The target is a CARD domain-containing protein from Cichlidae.

Target sequence: KCSFQMLKNVIQACKHFVDKHRVQLIQRVSNVAPILDDLLGSDVISQESYHSIMALPTSQDKMRTLYSHLNTERCNDIFYKILLENEKHLIDEFSAK

Starting binder: SRELERNVRALIRGAKQLAAQEDPGDPLVRRLRRLIRQLENARESSDKLHLMAQIIRVMERIIALAERRERRANQ

The predicted pose of the binder on its target:
């Protein structure tokens, strides 16, 4: 009989990268504008959402709110690719752990 | 895509273990078993990732409810 903690560990290992590292990405990404520009260009977020997120006062608020718009695996894949282009150093750091 | 296939196998193994230790009549457990069959038959990586996300959500729900039941039984 498998413990719930062991099952939770399997689940965490199988999560999409952007969900696995959500807290660290919210805290560490400071320049959110180019990420939002690319998400708008990929139709992941609407123009209305883009403007409302850009108006938020901190990068943490911008990132936190951005995550509420990532509701599909397609959106997560696009977001990951944008992070590779804009925050490669963070992606490399988190992947090395 | 060796990492994907390792994760697919690990998730299927874990999901089957959870389903086997829980009530087979539970609608969530039946849904989990259907999703496992779909993932086993999936060919495209995008389909596998989509199904893995669904399996994870169902597993998390089953675990949360089971842990809640255990806490209540101990009160």

All structures and outcomes here come from computation, not from experiment.

The first step is I56→E + M59→N + E70→I, on the binder's third helix. In the starting design, our first parent, I56 rests against target I11, C14 and K15, M59 meets target I11, and E70 grazes target F4. The prediction: probably a much worse binder. No reliable pose emerges, plausibly because polar side chains now face a nonpolar patch. The parent stays.

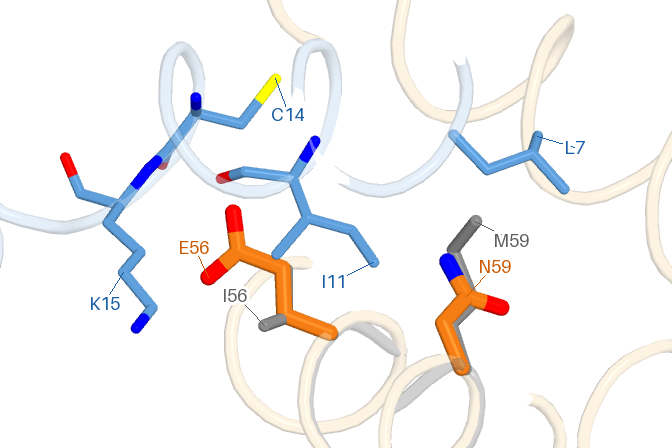
I56→E + M59→N on the parent's pose near target L7, I11, C14 and K15, with old side chains gray, new ones orange and target residues blue. Dashes in these pictures mark polar contacts in a single prediction; the text counts only contacts that most of the models share.

Next comes G14→A + H50→F. On the first helix, G14 only brushes target L7, as H50 on the third does target E73. Swap these in and the binder is predicted to end up far stronger, becoming the new parent. A14 meets target V10, while F50 settles against target D77, Y80, K81 and L84. The pose shifts: binder S1 makes a backbone hydrogen bond with target S95, and binder E3 reaches target F17 and K20, although binder N7 and I56 leave target C14 and I11, respectively. Alanine may steady the helix and phenylalanine may bury more nonpolar surface, but their shares cannot be separated.

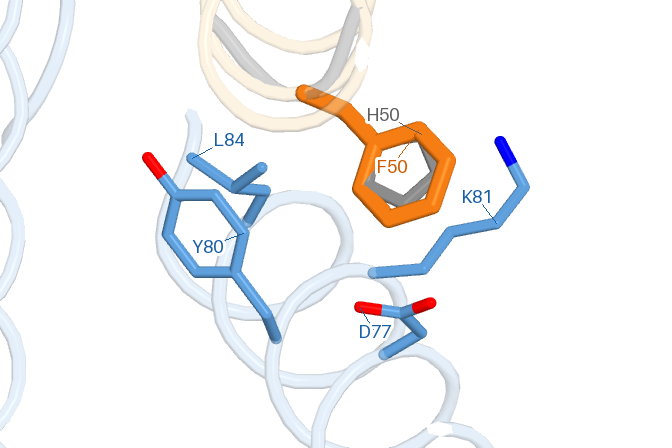
H50→F in the new pose, with target D77, Y80, K81 and L84.

In A10→L + Q21→Y + I63→E, the old A10 grazes target V10, Q21 touches target K1 and hydrogen-bonds to the C2 backbone, and I63 lies against target F4 and K8. Modelled recognition is far poorer, so the edits are dropped. There is no dependable pose to inspect, but a charge beside the target's F4 ring could be costly.

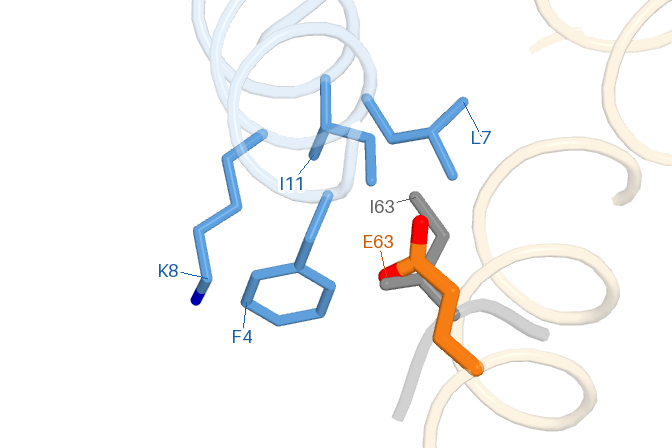
I63→E with target F4, L7, K8 and I11.

L18→A + R57→M replaces a leucine resting on target L7 and an arginine salt-bridged to target E73 and D77. The computed verdict: probably a much worse binder than the parent. A18 hardly reaches target L7, and M57 holds no lasting contact. Lost packing, lost charge pairing or both could be responsible.

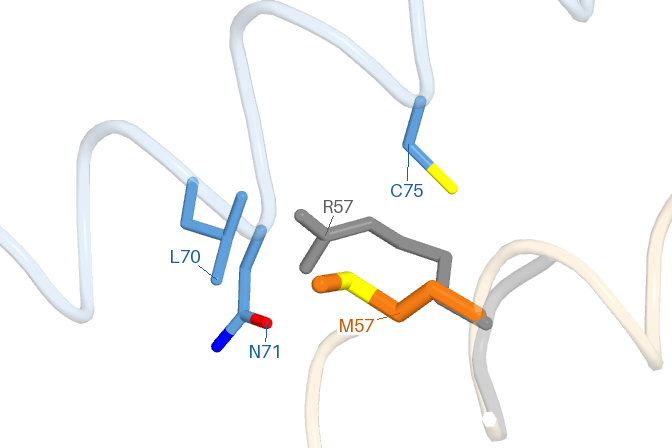
R57→M in the variant's pose, with target L70, N71 and C75.

A14→P + R57→I alters the alanine on target V10 and the same bridging arginine. With this pair, expected binding ends up far weaker, and the parent stands. P14 still meets target V10, but I57 makes no steady contact, the pose shifts, and binder S46 and L49 leave target L84. Besides the missing salt bridges, proline may distort the first helix, since it has no backbone NH to donate.

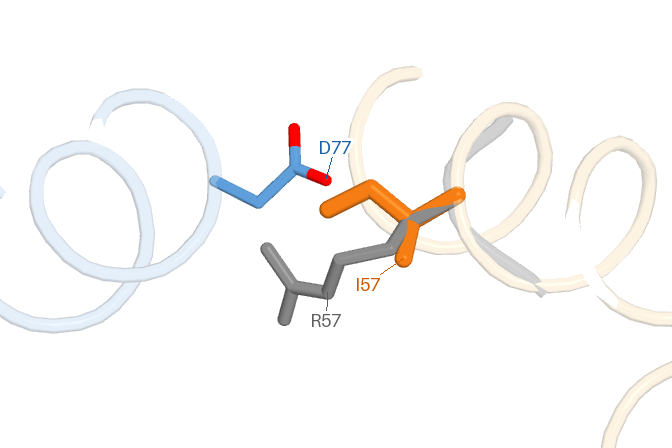
R57→I in the variant's pose, with target D77.

The next step is E22→D + R57→E + A66→V. Loop residue E22 skims target F4, A66 sits against it, and R57 pairs with target E73 and D77. Predicted recognition falls sharply, and the variant is set aside without a trustworthy pose. Repulsion between E57 and the two target acids is a reasonable suspect.

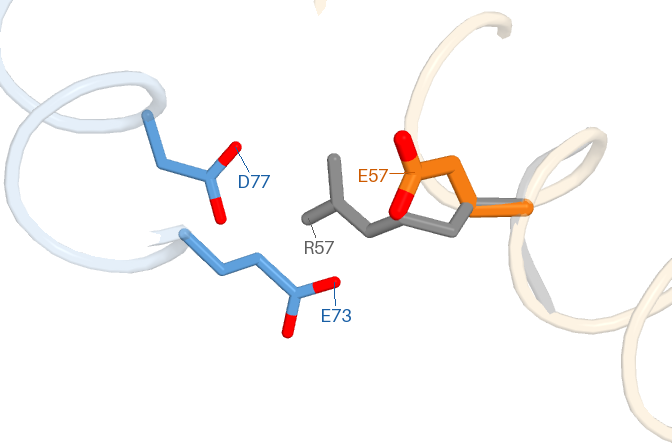
R57→E on the parent's pose, beside target E73 and D77.

I56→L + E60→Y + E67→M runs along the third helix. I56 contacts target C14 and K15, while E60 and E67 lean on target I11 and F4 and form salt bridges with target K15 and K8, respectively. The forecast: probably a much worse binder, so nothing is kept. The pose is uncertain, but neither tyrosine nor methionine can replace a salt bridge.

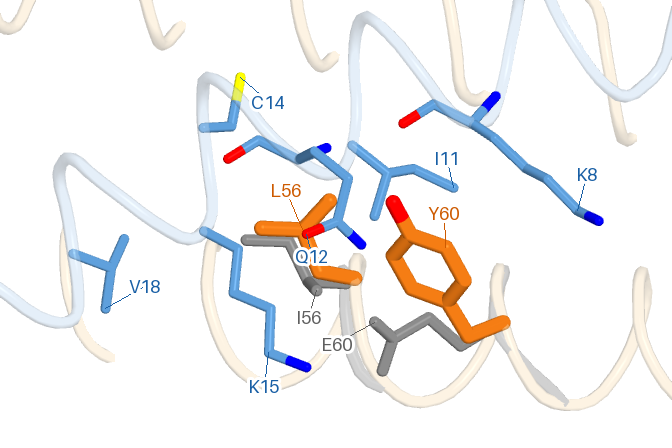
I56→L + E60→Y on the parent's pose, with target K8, I11, Q12, C14, K15 and V18.

S46→L + A53→Y enlarges two small residues that touch target L84 and Y80, respectively. Make these edits and the modelled binder comes out far weaker than the parent. L46 adds target I91 and Y53 adds target V18 and N76, yet binder S1, L49 and F50 lose their contacts with target S95, L84 and D77. The added bulk may disturb the neighbouring fit; new contacts alone do not make an improvement.

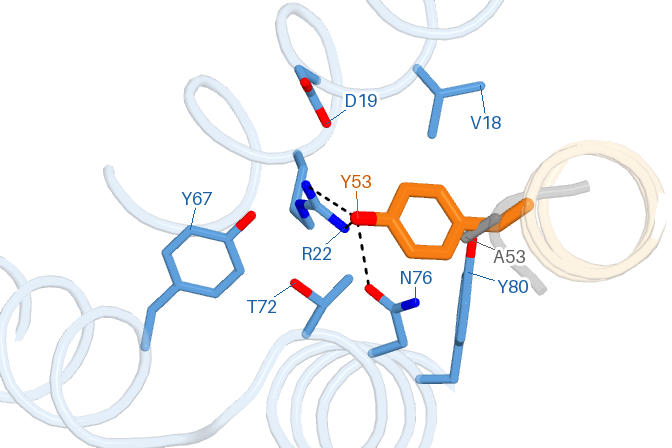
A53→Y with target V18, D19, R22, Y67, T72, N76 and Y80.

F50→S + M52→R changes the ring lying on target D77, Y80, K81 and L84 and the methionine on target C14 and V18. In this variant, computed recognition is far poorer, and the parent remains. R52 hydrogen-bonds to the target's C14 backbone and pairs with target E73, but S50 has no stable partner. The pose moves, and binder S1 and E3 lose their contacts. The new polar bonds apparently cannot repay these losses.

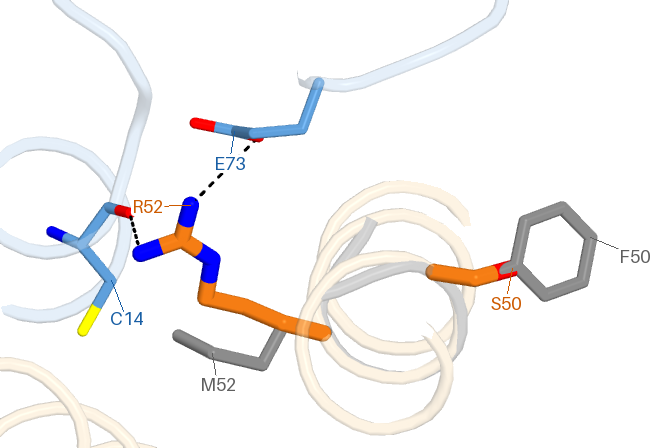
F50→S + M52→R in the variant's pose, with target C14 and E73.

Now consider L4→V + E60→F. L4 lies against target F17, and E60 touches target I11 while pairing with K15. The prediction reads: probably a much worse binder, not carried forward. No convincing pose is found; the shorter reach of valine and the removal of a negative charge are both possible causes.

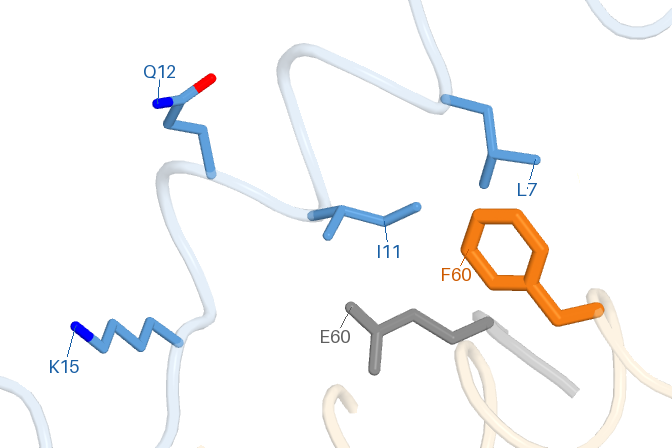
E60→F with target L7, I11, Q12 and K15.

In A10→E + L11→H + I56→V, the old A10 lightly touches target V10, L11 and I56 share target C14, and I56 also meets target K15. Swap in all three and predicted binding ends up far weaker than the parent's. With the pose unresolved, one can only suspect that more polar or smaller side chains cover this patch poorly.

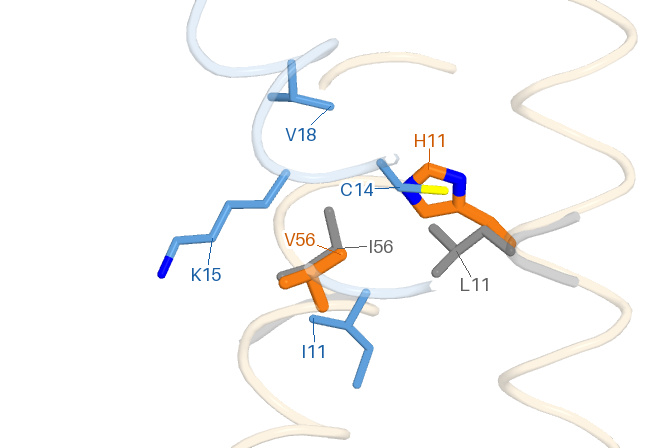
L11→H + I56→V on the parent's pose, with target I11, C14, K15 and V18.

A53→I + M59→Y + E67→R edits residues touching target Y80, I11 and F4, respectively, with E67 also paired to target K8. Recognition is expected to be far poorer, so the parent is retained. No pose is well supported. Arginine may repel target K8, and the two larger side chains may crowd the interface.

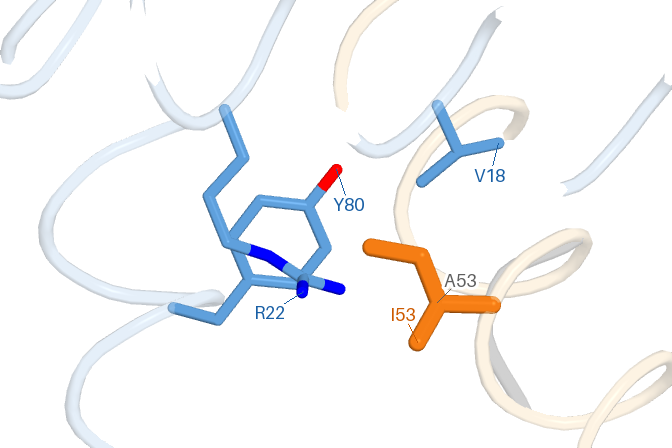
A53→I on the parent's pose, with target V18, R22 and Y80.

Q21→E + R57→Y + E67→F involves three polar links: Q21 to the target's C2 backbone, R57 to target E73 and D77, and E67 to target K8. The modelled result: probably a much worse binder, and it is discarded. The complex has no reliable geometry, perhaps because aromatic rings cannot supply the charge pairing at binder positions 57 and 67.

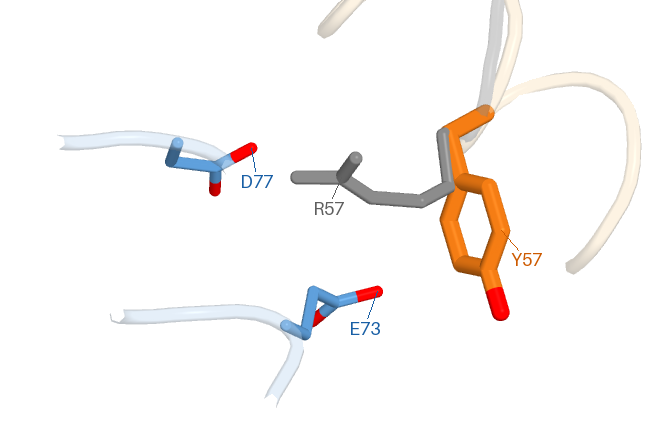
R57→Y on the parent's pose, beside target E73 and D77.

With R2→E + N7→D + E67→Y, the outgoing R2 skims target S95, N7 rests on target F17, and E67 engages target F4 and K8. Introduce these and computed binding becomes far weaker, leaving the parent in place. The pose is undetermined, though an acid beside target F17 and the missing bridge to target K8 could each hurt.

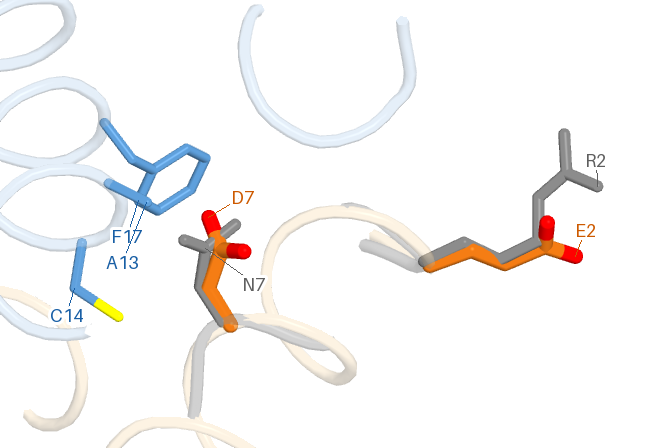
R2→E + N7→D on the parent's pose, with target A13, C14 and F17.

A14→W + S46→N + I56→D replaces the alanine on target V10, the serine on target L84 and the isoleucine on target C14 and K15. This variant's predicted recognition is far poorer than the parent's, with no credible pose. Tryptophan may not fit where alanine does, and aspartate would be costly to bury.

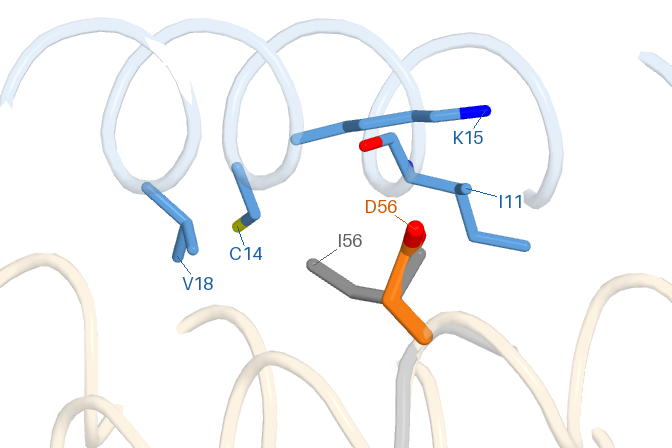
I56→D on the parent's pose, with target I11, C14, K15 and V18.

L49→V + F50→V changes two neighbours: L49 contacts target F17 and L84, and F50 spans target D77, Y80, K81 and L84. The computed call: probably a worse binder, plainly though not drastically, so the parent holds. V49 meets target V18, Y80 and L84, while V50 keeps only target Y80 and K81. Valine may preserve part of the ring's role, which would fit the larger loss in the variant carrying S50.

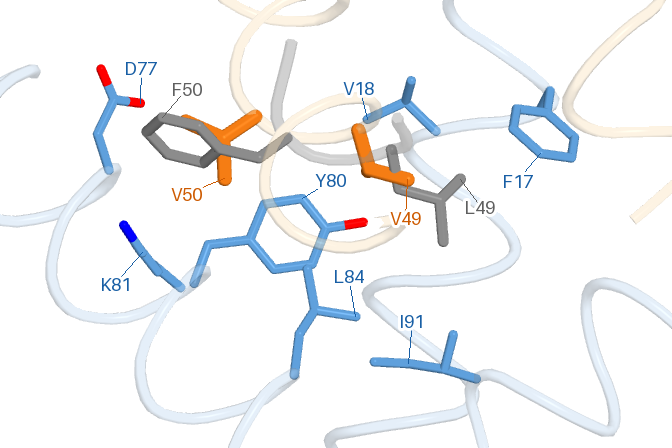
L49→V + F50→V with target F17, V18, D77, Y80, K81, L84 and I91.

In S1→K + Q17→V, the serine shares a backbone hydrogen bond with target S95, and the glutamine lies on target C2 and L7. Swap them and the binder is modelled as weaker, so neither edit stays. V17 keeps both partners, but binder K1 loses the hydrogen bond and merely brushes target K97, which may explain the decline.

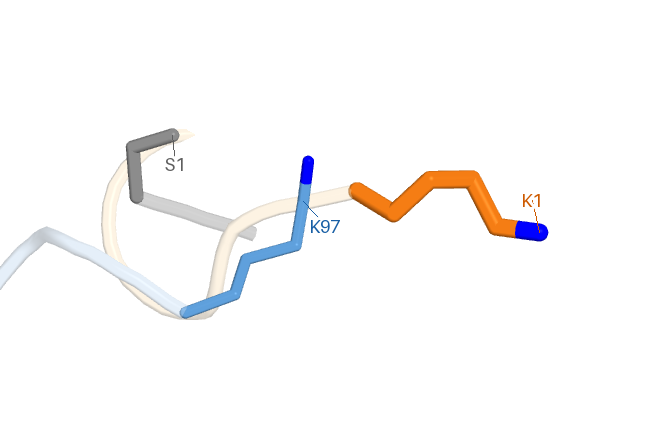
S1→K in the variant's pose, with target K97.

Next is I36→T + S46→G + R57→K. I36, on the second helix, has no consistent target contact, S46 touches target L84, and R57 bridges target E73 and D77. Here predicted recognition is better, and the variant becomes the parent. K57 keeps both salt bridges, G46 just grazes target L84 and I91, and T36 still has no steady partner. Binder F50 loses target D77. These contacts do not explain the gain, but they suggest lysine can do arginine's job.

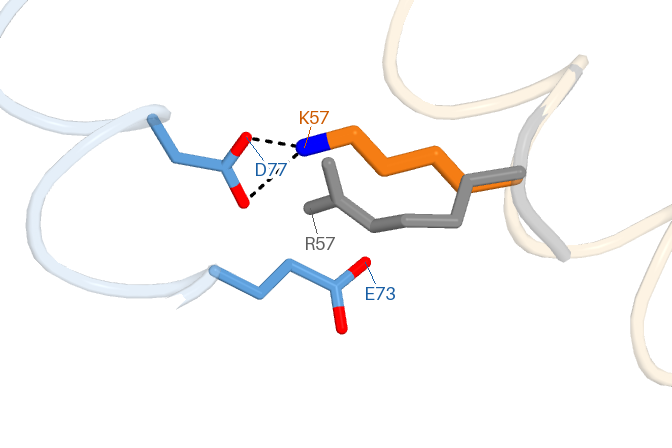
R57→K with target E73 and D77.

L4→K + K57→H edits the leucine on target F17 and the lysine paired with target E73 and D77. The prediction: probably a much worse binder than the new parent. K4 still reaches target F17, but H57 has no lasting contact, and binder S1, L49 and A53 lose packing against target S95, L84 and Y80. Histidine, shorter and mostly uncharged at neutral pH, likely serves the acidic pair poorly, though K4 may contribute too.

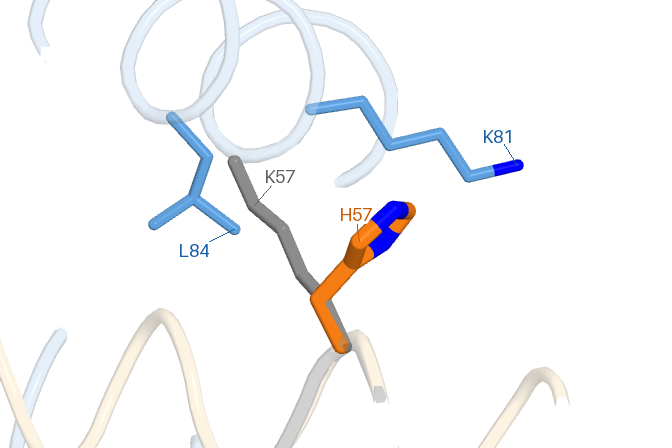
K57→H in the variant's pose, with target K81 and L84.

The best design carries G14→A + I36→T + S46→G + H50→F + R57→K. It has a well-defined modelled interface and is predicted to bind far better than the start.

Final binder: SRELERNVRALIRAAKQLAAQEDPGDPLVRRLRRLTRQLENARESGDKLFLMAQIIKVMERIIALAERRERRANQ

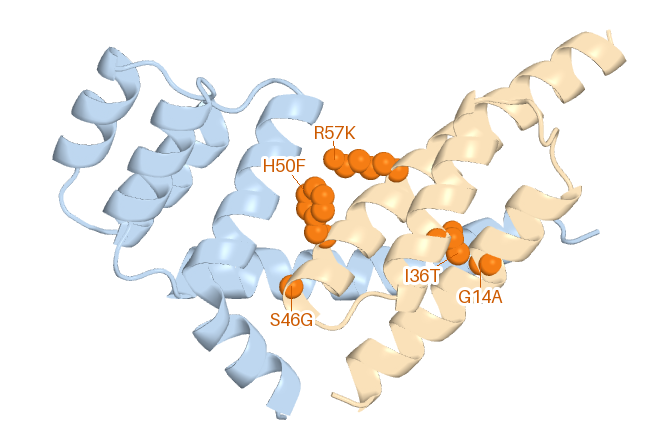
The final complex, with the target pale blue, the binder pale orange and side chains that differ from the start as orange spheres.

The predictions favor a binder whose first and third helices cover the target's nonpolar surface. Binder L11, L18, M52, I56, M59 and I63 supply hydrophobic side chains for target F4, L7, I11, C14 and V18, while binder L4 and N7 meet target F17. A large nonpolar ring at binder position 50 appears to suit target Y80, K81 and L84, and alanine appears to fit at binder positions 14 and 53.

Around that core, the predictions favor matched charges: lysine or arginine at binder position 57 for target E73 and D77, and glutamates at binder positions 3, 60 and 67 for target K20, K15 and K8. Binder S1 and Q21 add hydrogen bonds to the target's backbone. Because every step combines edits, these preferences are inferences. They argue against putting polar groups in the hydrophobic patch, removing or reversing the paired charges, shrinking F50, placing proline at binder position 14, or adding bulk at binder positions 14, 46 and 53.